# Varying a minibinder against a MoaD/ThiS family protein

The target is a MoaD/ThiS family protein from Candidatus Verstraetearchaeota, or possibly one domain of it.

Target sequence: MGKVTVKFYQDIRDAAGVPSVEIEIEGPTPLTFFLENLAGRFERLKPLLGSLQTERAAAIVLVNGRAPIPISSAVLVGGEEISILPMVEGG

The site lay mainly on the target's strands, where Tyr9, Ile60, Leu62, Ala67, Leu85 and Pro86 offered a largely hydrophobic surface. Around them sat Gln10, Ile69 and Met87 in loops, and the charged Arg13 and Arg66.

The starting design was a helical minibinder of 70 residues: PRLLRAFYNFLRAQQNYPPDSAKMKEALADFKDALIEYKEEIKDSDDENDKELLRLLRRYHRDYQKEAAQ

Its first and third helices supplied most of the packing. Every structure and binding effect described here was computed, and none was measured. Each variant was made from, and compared with, the best design so far, called the baseline.

## P1S, F7L, Y8H and Q15A

With P1S, F7L, Y8H and Q15A, predicted binding was improved. In the first helix, binder Phe7 had reached target Ile60, Leu62 and Leu85, whereas the smaller leucine met only Ile60. Residue 8 switched from Ile60 to Met87, Ala15 kept the contact with Ile69, and residue 1 stayed off the interface.

Elsewhere, binder Asp50 lost its hydrogen bond to target Gln10, while binder Tyr60 gained one to the backbone of target Ala67. Less bulk on the first helix may have let the third sit better, though no single substitution could be credited. This variant became the baseline.

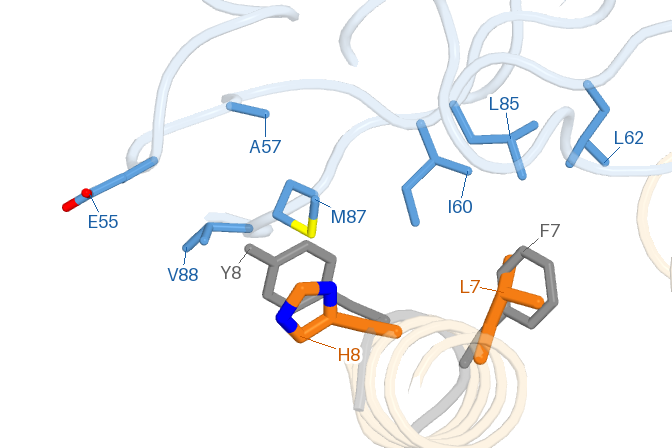
F7L and Y8H near target Ile60, Leu62, Leu85 and Met87, with old side chains gray, new ones orange and target residues blue. Only one of the repeated predictions is pictured each time, with dashes for its possible hydrogen bonds; the text goes by what most predictions agree on, which may be fewer bonds.

## R59N

R59N was expected to help. Neither arginine nor asparagine at this third-helix position made steady contact with the target, so the contacts did not explain the gain. The substitution was carried forward.

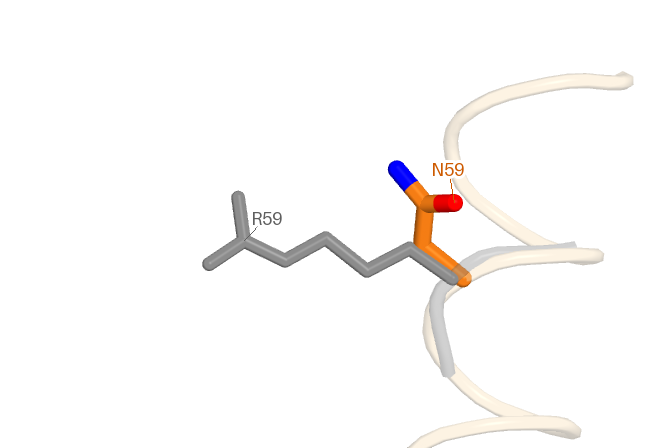
R59N, with no target residue close enough to be drawn.

## L11I, D30N and D46G

The variant carrying L11I, D30N and D46G was expected to be a stronger binder. In the first helix, binder Leu11 had rested on target Ala67; isoleucine reached Ile69 as well, while binder Ala15 drew away from that residue. The branched side chain may have fitted this hydrophobic patch better. Residues 30 and 46 had no steady target contact, but indirect effects remained possible. All three substitutions entered the baseline.

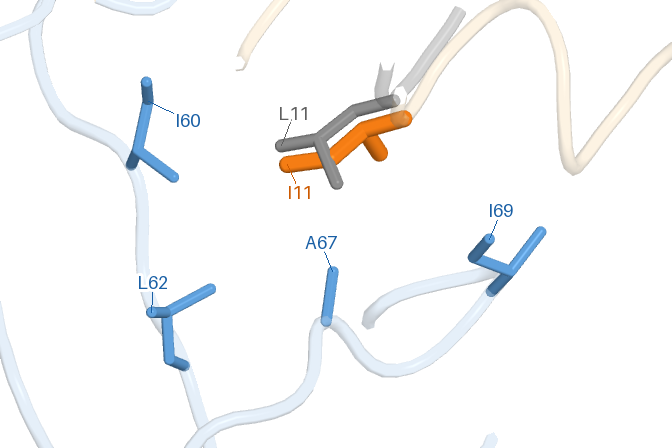
L11I beside target Ile60, Leu62, Ala67 and Ile69.

## L4E, L57F and E67R

Predicted binding was sharply reduced by L4E, L57F and E67R, and the baseline stood. The complex could not be modelled reliably, leaving only the old contacts as a guide. Binder Leu4 had covered target Leu85 and Pro86, binder Leu57 had also met Leu85, and Glu67 had formed a salt bridge with target Arg66. A charge against hydrophobic surface, an oversized ring and repulsion between arginines were all plausible costs.

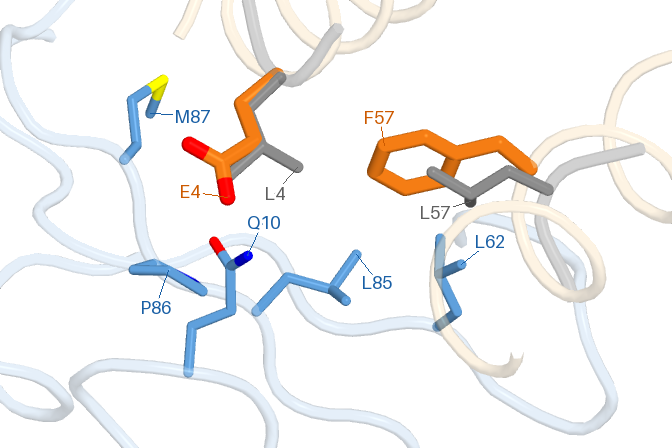
L4E and L57F near target Leu62, Leu85 and Pro86.

## L7G, E52D and L53R

Together, L7G, E52D and L53R were expected to hurt badly, and were not kept. Glycine left binder position 7 scarcely touching target Ile60, and it also tends to destabilize helices. Asp52 moved against target Tyr9. Arg53 preserved leucine's contacts and added hydrogen bonds to target Gln10 and the Pro86 backbone, but brought a charge beside Leu85.

Binder Leu56 lost target Leu62, and binder Tyr60 lost its backbone hydrogen bond. The new polar contacts apparently could not make up for the damage.

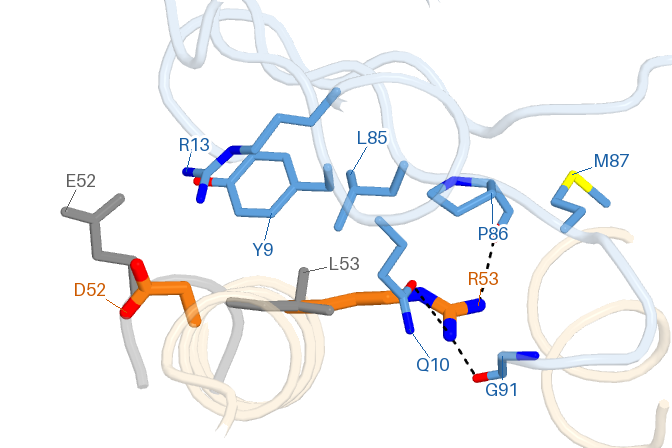
L53R and E52D near target Tyr9, Gln10, Leu85 and Pro86.

## L7Y, I11Q, A15M and L53F

L7Y, I11Q, A15M and L53F gave what was expected to be a much weaker binder, and were dropped. No dependable binding arrangement emerged. Aromatic rings may have crowded the places where binder Leu7 had met target Ile60 and binder Leu53 had met Tyr9, Gln10 and Leu85. Glutamine also put a polar group where Ile11 had made hydrophobic contacts.

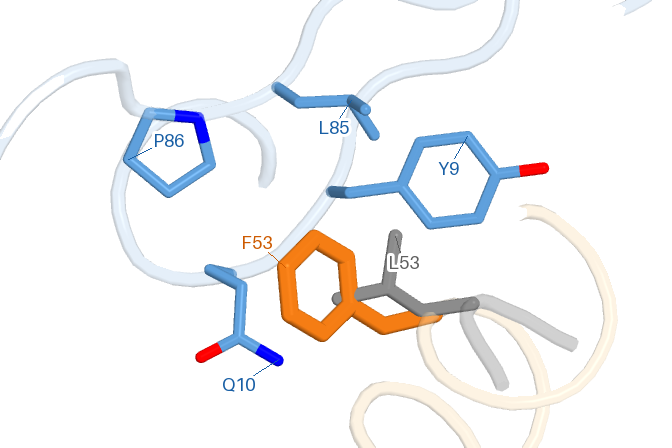
L53F beside target Tyr9, Gln10, Leu85 and Pro86.

## L4A, Y38L and N49L

With L4A, Y38L and N49L, predicted binding was reduced, so the baseline stayed. Binder residue 4 traded target Leu85 and Pro86 for Met87. Leucine could reproduce neither the hydrogen bond from binder Tyr38 to target Gln10 nor those from Asn49 to the backbone of target Phe8 and Gln10. Stripping these polar anchors may have contributed, and a new salt bridge between binder Glu52 and target Lys7 did not rescue the variant.

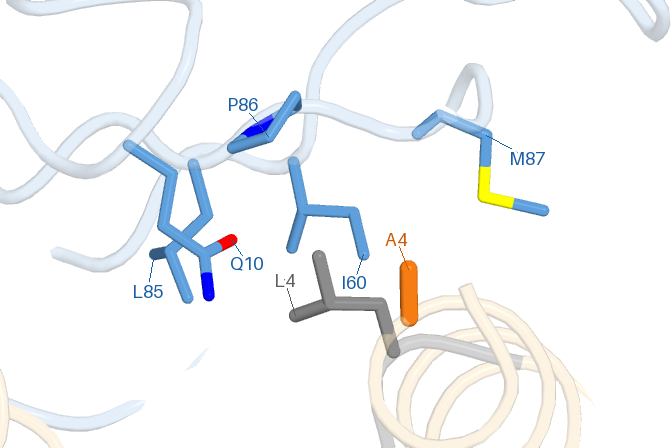
L4A near target Leu85, Pro86 and Met87.

## S1L, L53A, L57G and E67D

The combination of S1L, L53A, L57G and E67D was expected to hurt severely and was discarded. Binder Ala53 only grazed target Tyr9 and Gln10, and both it and Gly57 lost Leu85. Asp67 kept the salt bridge to target Arg66, and Leu1 hardly engaged. Hollowing out the third helix's hydrophobic face was the likeliest cause, accompanied by loss of binder Tyr60's hydrogen bond.

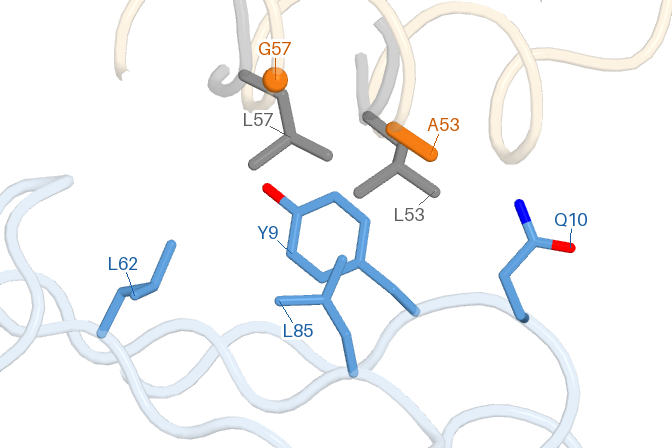
L53A and L57G near target Tyr9, Gln10, Leu62 and Leu85.

## L4I

L4I left predicted binding essentially unchanged, and Leu4 was retained. Isoleucine lay against target Met87 in place of Leu85 and Pro86, suggesting that one hydrophobic contact could stand in for another here. Alanine had made the same switch, so that shift alone probably did not explain the earlier loss.

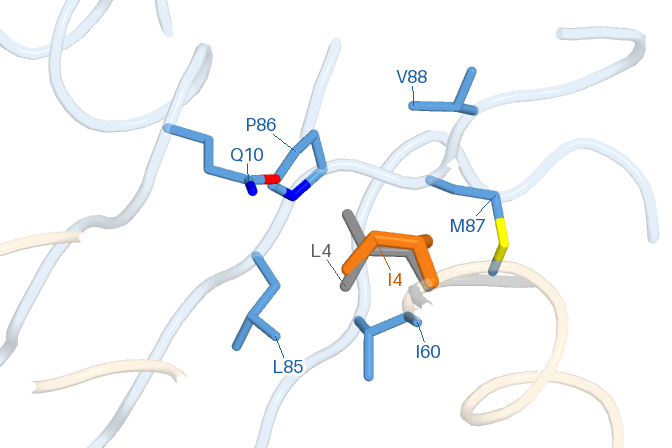
L4I near target Leu85, Pro86 and Met87.

## D47E

D47E was expected to make little difference and was not adopted. Binder Asp47, in a loop, had paired with target Arg13 in the starting design but only brushed it in the baseline; glutamate made no steady contact. Binder Asn49 also lost its hydrogen bond to target Phe8 and its packing on Tyr9, suggesting that these were dispensable.

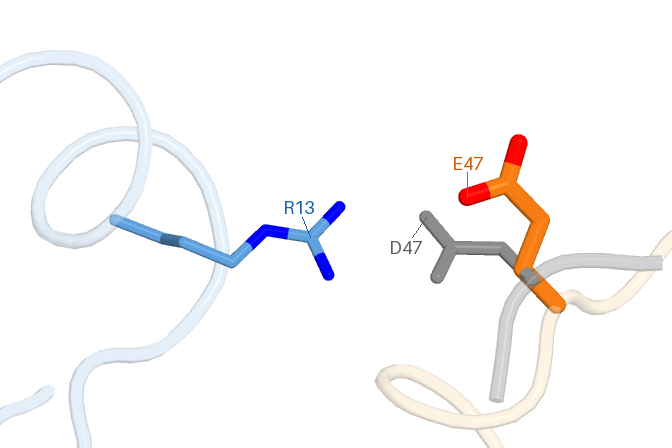
D47E near target Arg13.

## L7V, L53V and Y60I

Predicted binding was greatly reduced with L7V, L53V and Y60I, leaving the baseline in place. Both valines kept the leucines' partners, though shorter side chains may have filled the space less well. Isoleucine at binder position 60 touched target Leu62 and Gly65 but lost Arg66 and Ala67. Lacking a hydroxyl, it could not supply tyrosine's hydrogen bond, a plausible part of the cost.

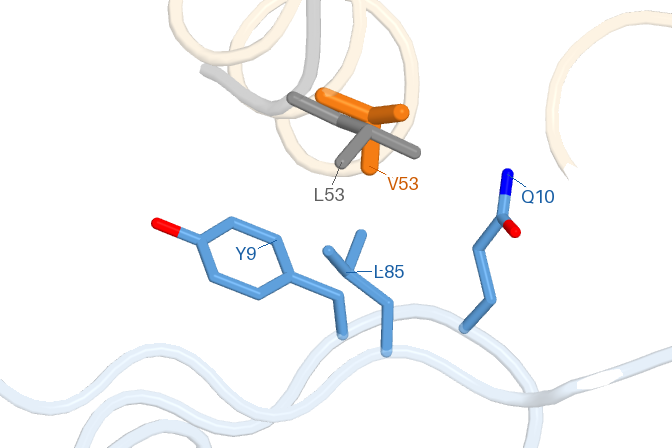
L53V beside target Tyr9, Gln10 and Leu85.

## L7M, I11D, Q14F and L53A

The variant with L7M, I11D, Q14F and L53A was expected to be a far weaker binder and was set aside. The binder shifted on the target. Its Met7 and Phe14 still met target Ile60 and Ile69, respectively, but Asp11 left Ala67 and Ile69 for Met87, and Ala53 retained only Gln10. Binder Tyr60 lost its hydrogen bond. Charging one hydrophobic position while shrinking another probably unseated the helices.

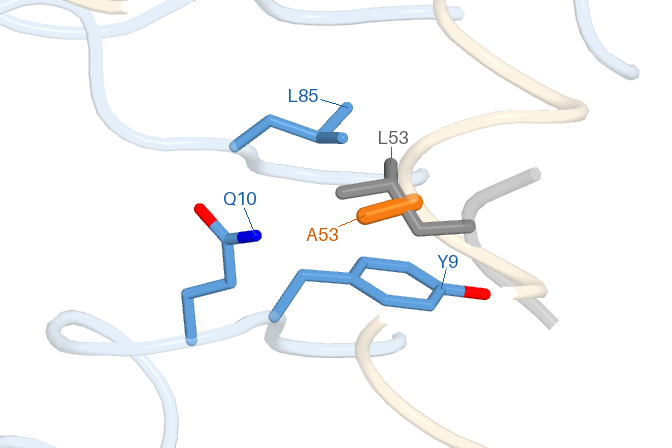
L53A beside target Tyr9, Gln10 and Leu85.

## S1P, L7F, I11L and G46D

Restoring starting residues through S1P, L7F, I11L and G46D was expected to hurt considerably, so the baseline held. Binder Phe7 regained target Leu62 and Leu85, Leu11 lost Ile69, and the other two positions made little or no contact. Binder Tyr60 again lacked its hydrogen bond to target Ala67. This fitted the idea that a ring at position 7 altered the third helix's seating, without isolating that effect.

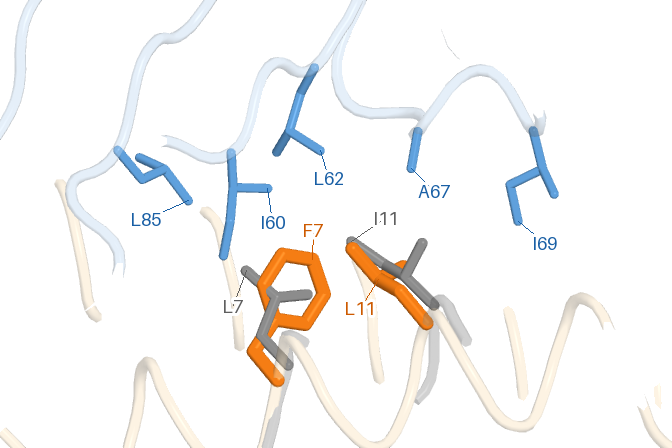
I11L and L7F near target Ile60, Leu62, Ala67, Ile69 and Leu85.

## H8Y, I36E, N49E and E52D

After H8Y, I36E, N49E and E52D, predicted binding was about the same, and none was kept. Binder Tyr8 met target Met87 as histidine had, and residue 36 stayed off the interface. Glu49 kept a hydrogen bond to the target's Gln10 backbone and paired with Arg13, while Asp52 hydrogen-bonded to Tyr9. This rim seemed to accept alternative polar arrangements, although opposing effects could have cancelled.

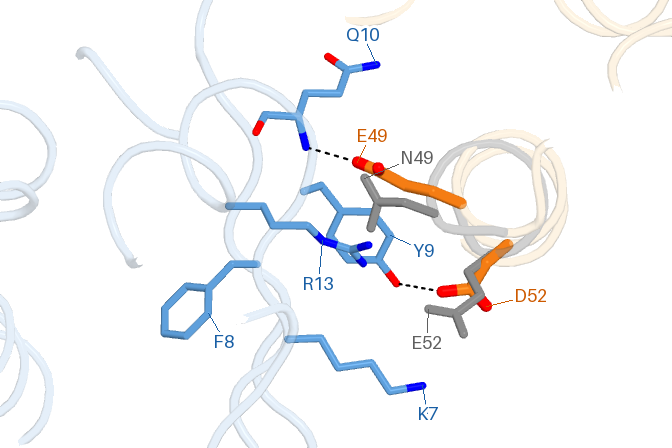
N49E and E52D near target Phe8, Tyr9, Gln10 and Arg13.

## L57I

L57I alone was expected to hurt greatly, and Leu57 stayed. Leucine had nestled against target Leu85, which isoleucine scarcely reached, and binder Gln14 also lost target Ile69. The two side chains are isomers, but isoleucine branches closer to the backbone, so shape probably mattered more than hydrophobicity alone.

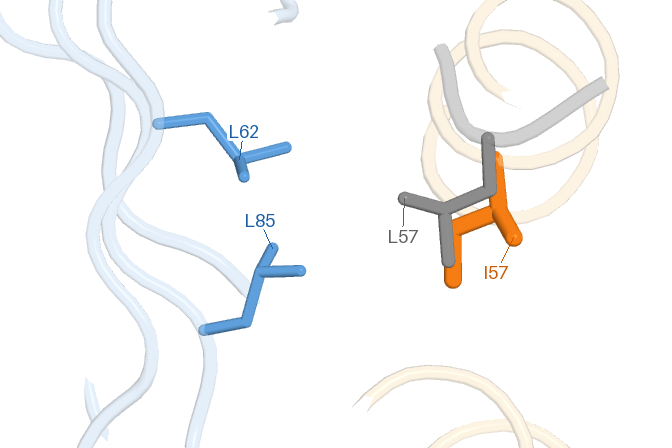
L57I beside target Leu62 and Leu85.

## L4I, L57M, Y60M and E67V

Predicted binding was much reduced by L4I, L57M, Y60M and E67V, which were not retained. Binder Ile4 again met target Met87 and had been neutral alone, pointing to the other substitutions. Met57 only skimmed target Leu62 and Leu85, Met60 kept just Leu62, and Val67 gave up the Arg66 salt bridge. Their separate costs could not be resolved.

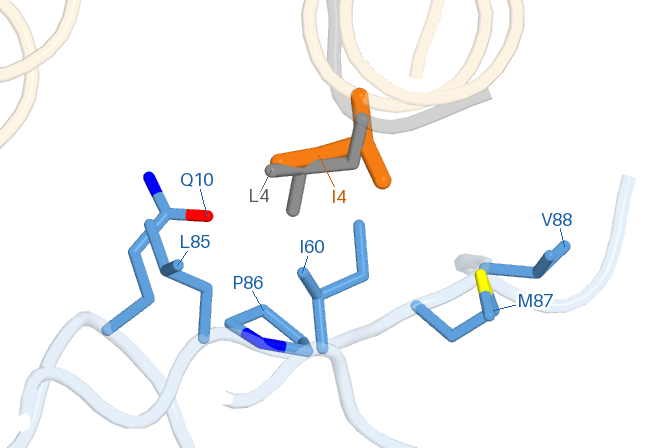
L4I near target Leu85, Pro86 and Met87.

## Y60H

Y60H was expected to yield a much weaker binder and was not kept. Histidine still lay against target Arg66, but lost Leu62 and Ala67 and hydrogen-bonded to the backbone of Gly65 instead of Ala67. Binder Asn49 also lost its backbone hydrogen bonds. Tyrosine's larger ring and distant hydroxyl apparently provided a fit that histidine could not match.

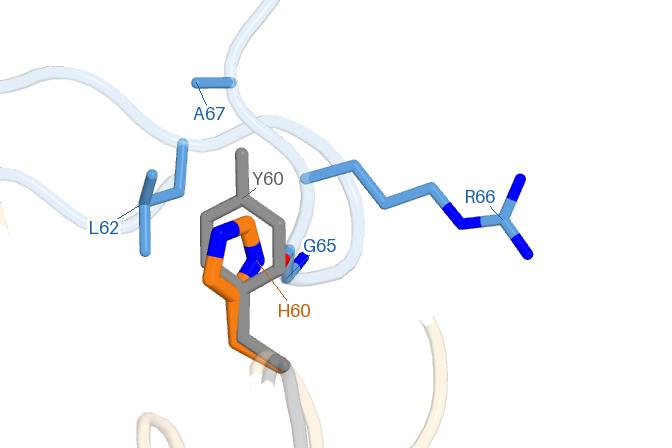
Y60H beside target Leu62, Gly65, Arg66 and Ala67.

## The resulting design

The best design combined P1S, F7L, Y8H, L11I, Q15A, D30N, D46G and R59N. It had a confidently modelled interface and was expected to be a much stronger binder than the start.

Final sequence: SRLLRALHNFIRAQANYPPDSAKMKEALANFKDALIEYKEEIKDSGDENDKELLRLLRNYHRDYQKEAAQ

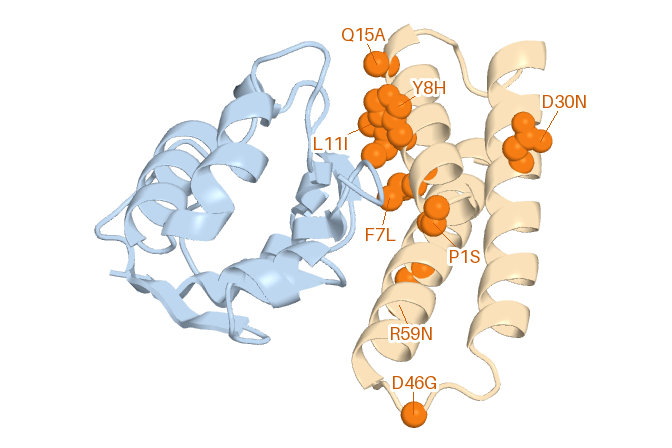
The final complex, with the target pale blue, the binder pale orange and side chains that differ from the start as orange spheres.

## What this target wants from a binder

The predictions favored a closely fitted hydrophobic face on the binder's third helix. Single substitutions gave the clearest evidence: leucine at position 57 against target Leu85, and tyrosine at 60, spanning target Leu62, Arg66 and Ala67 with a backbone hydrogen bond. Binder Leu53 also appeared important, although it was never changed alone, and Leu56 packed alongside.

On the first helix, the predictions favored leucine at 7 against target Ile60 and isoleucine at 11 against Ala67 and Ile69, on evidence from combined substitutions. Position 4 accepted leucine or isoleucine. At the rim, they supported keeping binder Tyr38 and a polar residue at 49 near target Gln10, and an acid at 67 facing Arg66.

The changes to avoid, by these predictions, were charges on the hydrophobic face, truncation of its leucines, aromatic rings at binder positions 7 and 53, and even conservative-looking replacements at 57 and 60.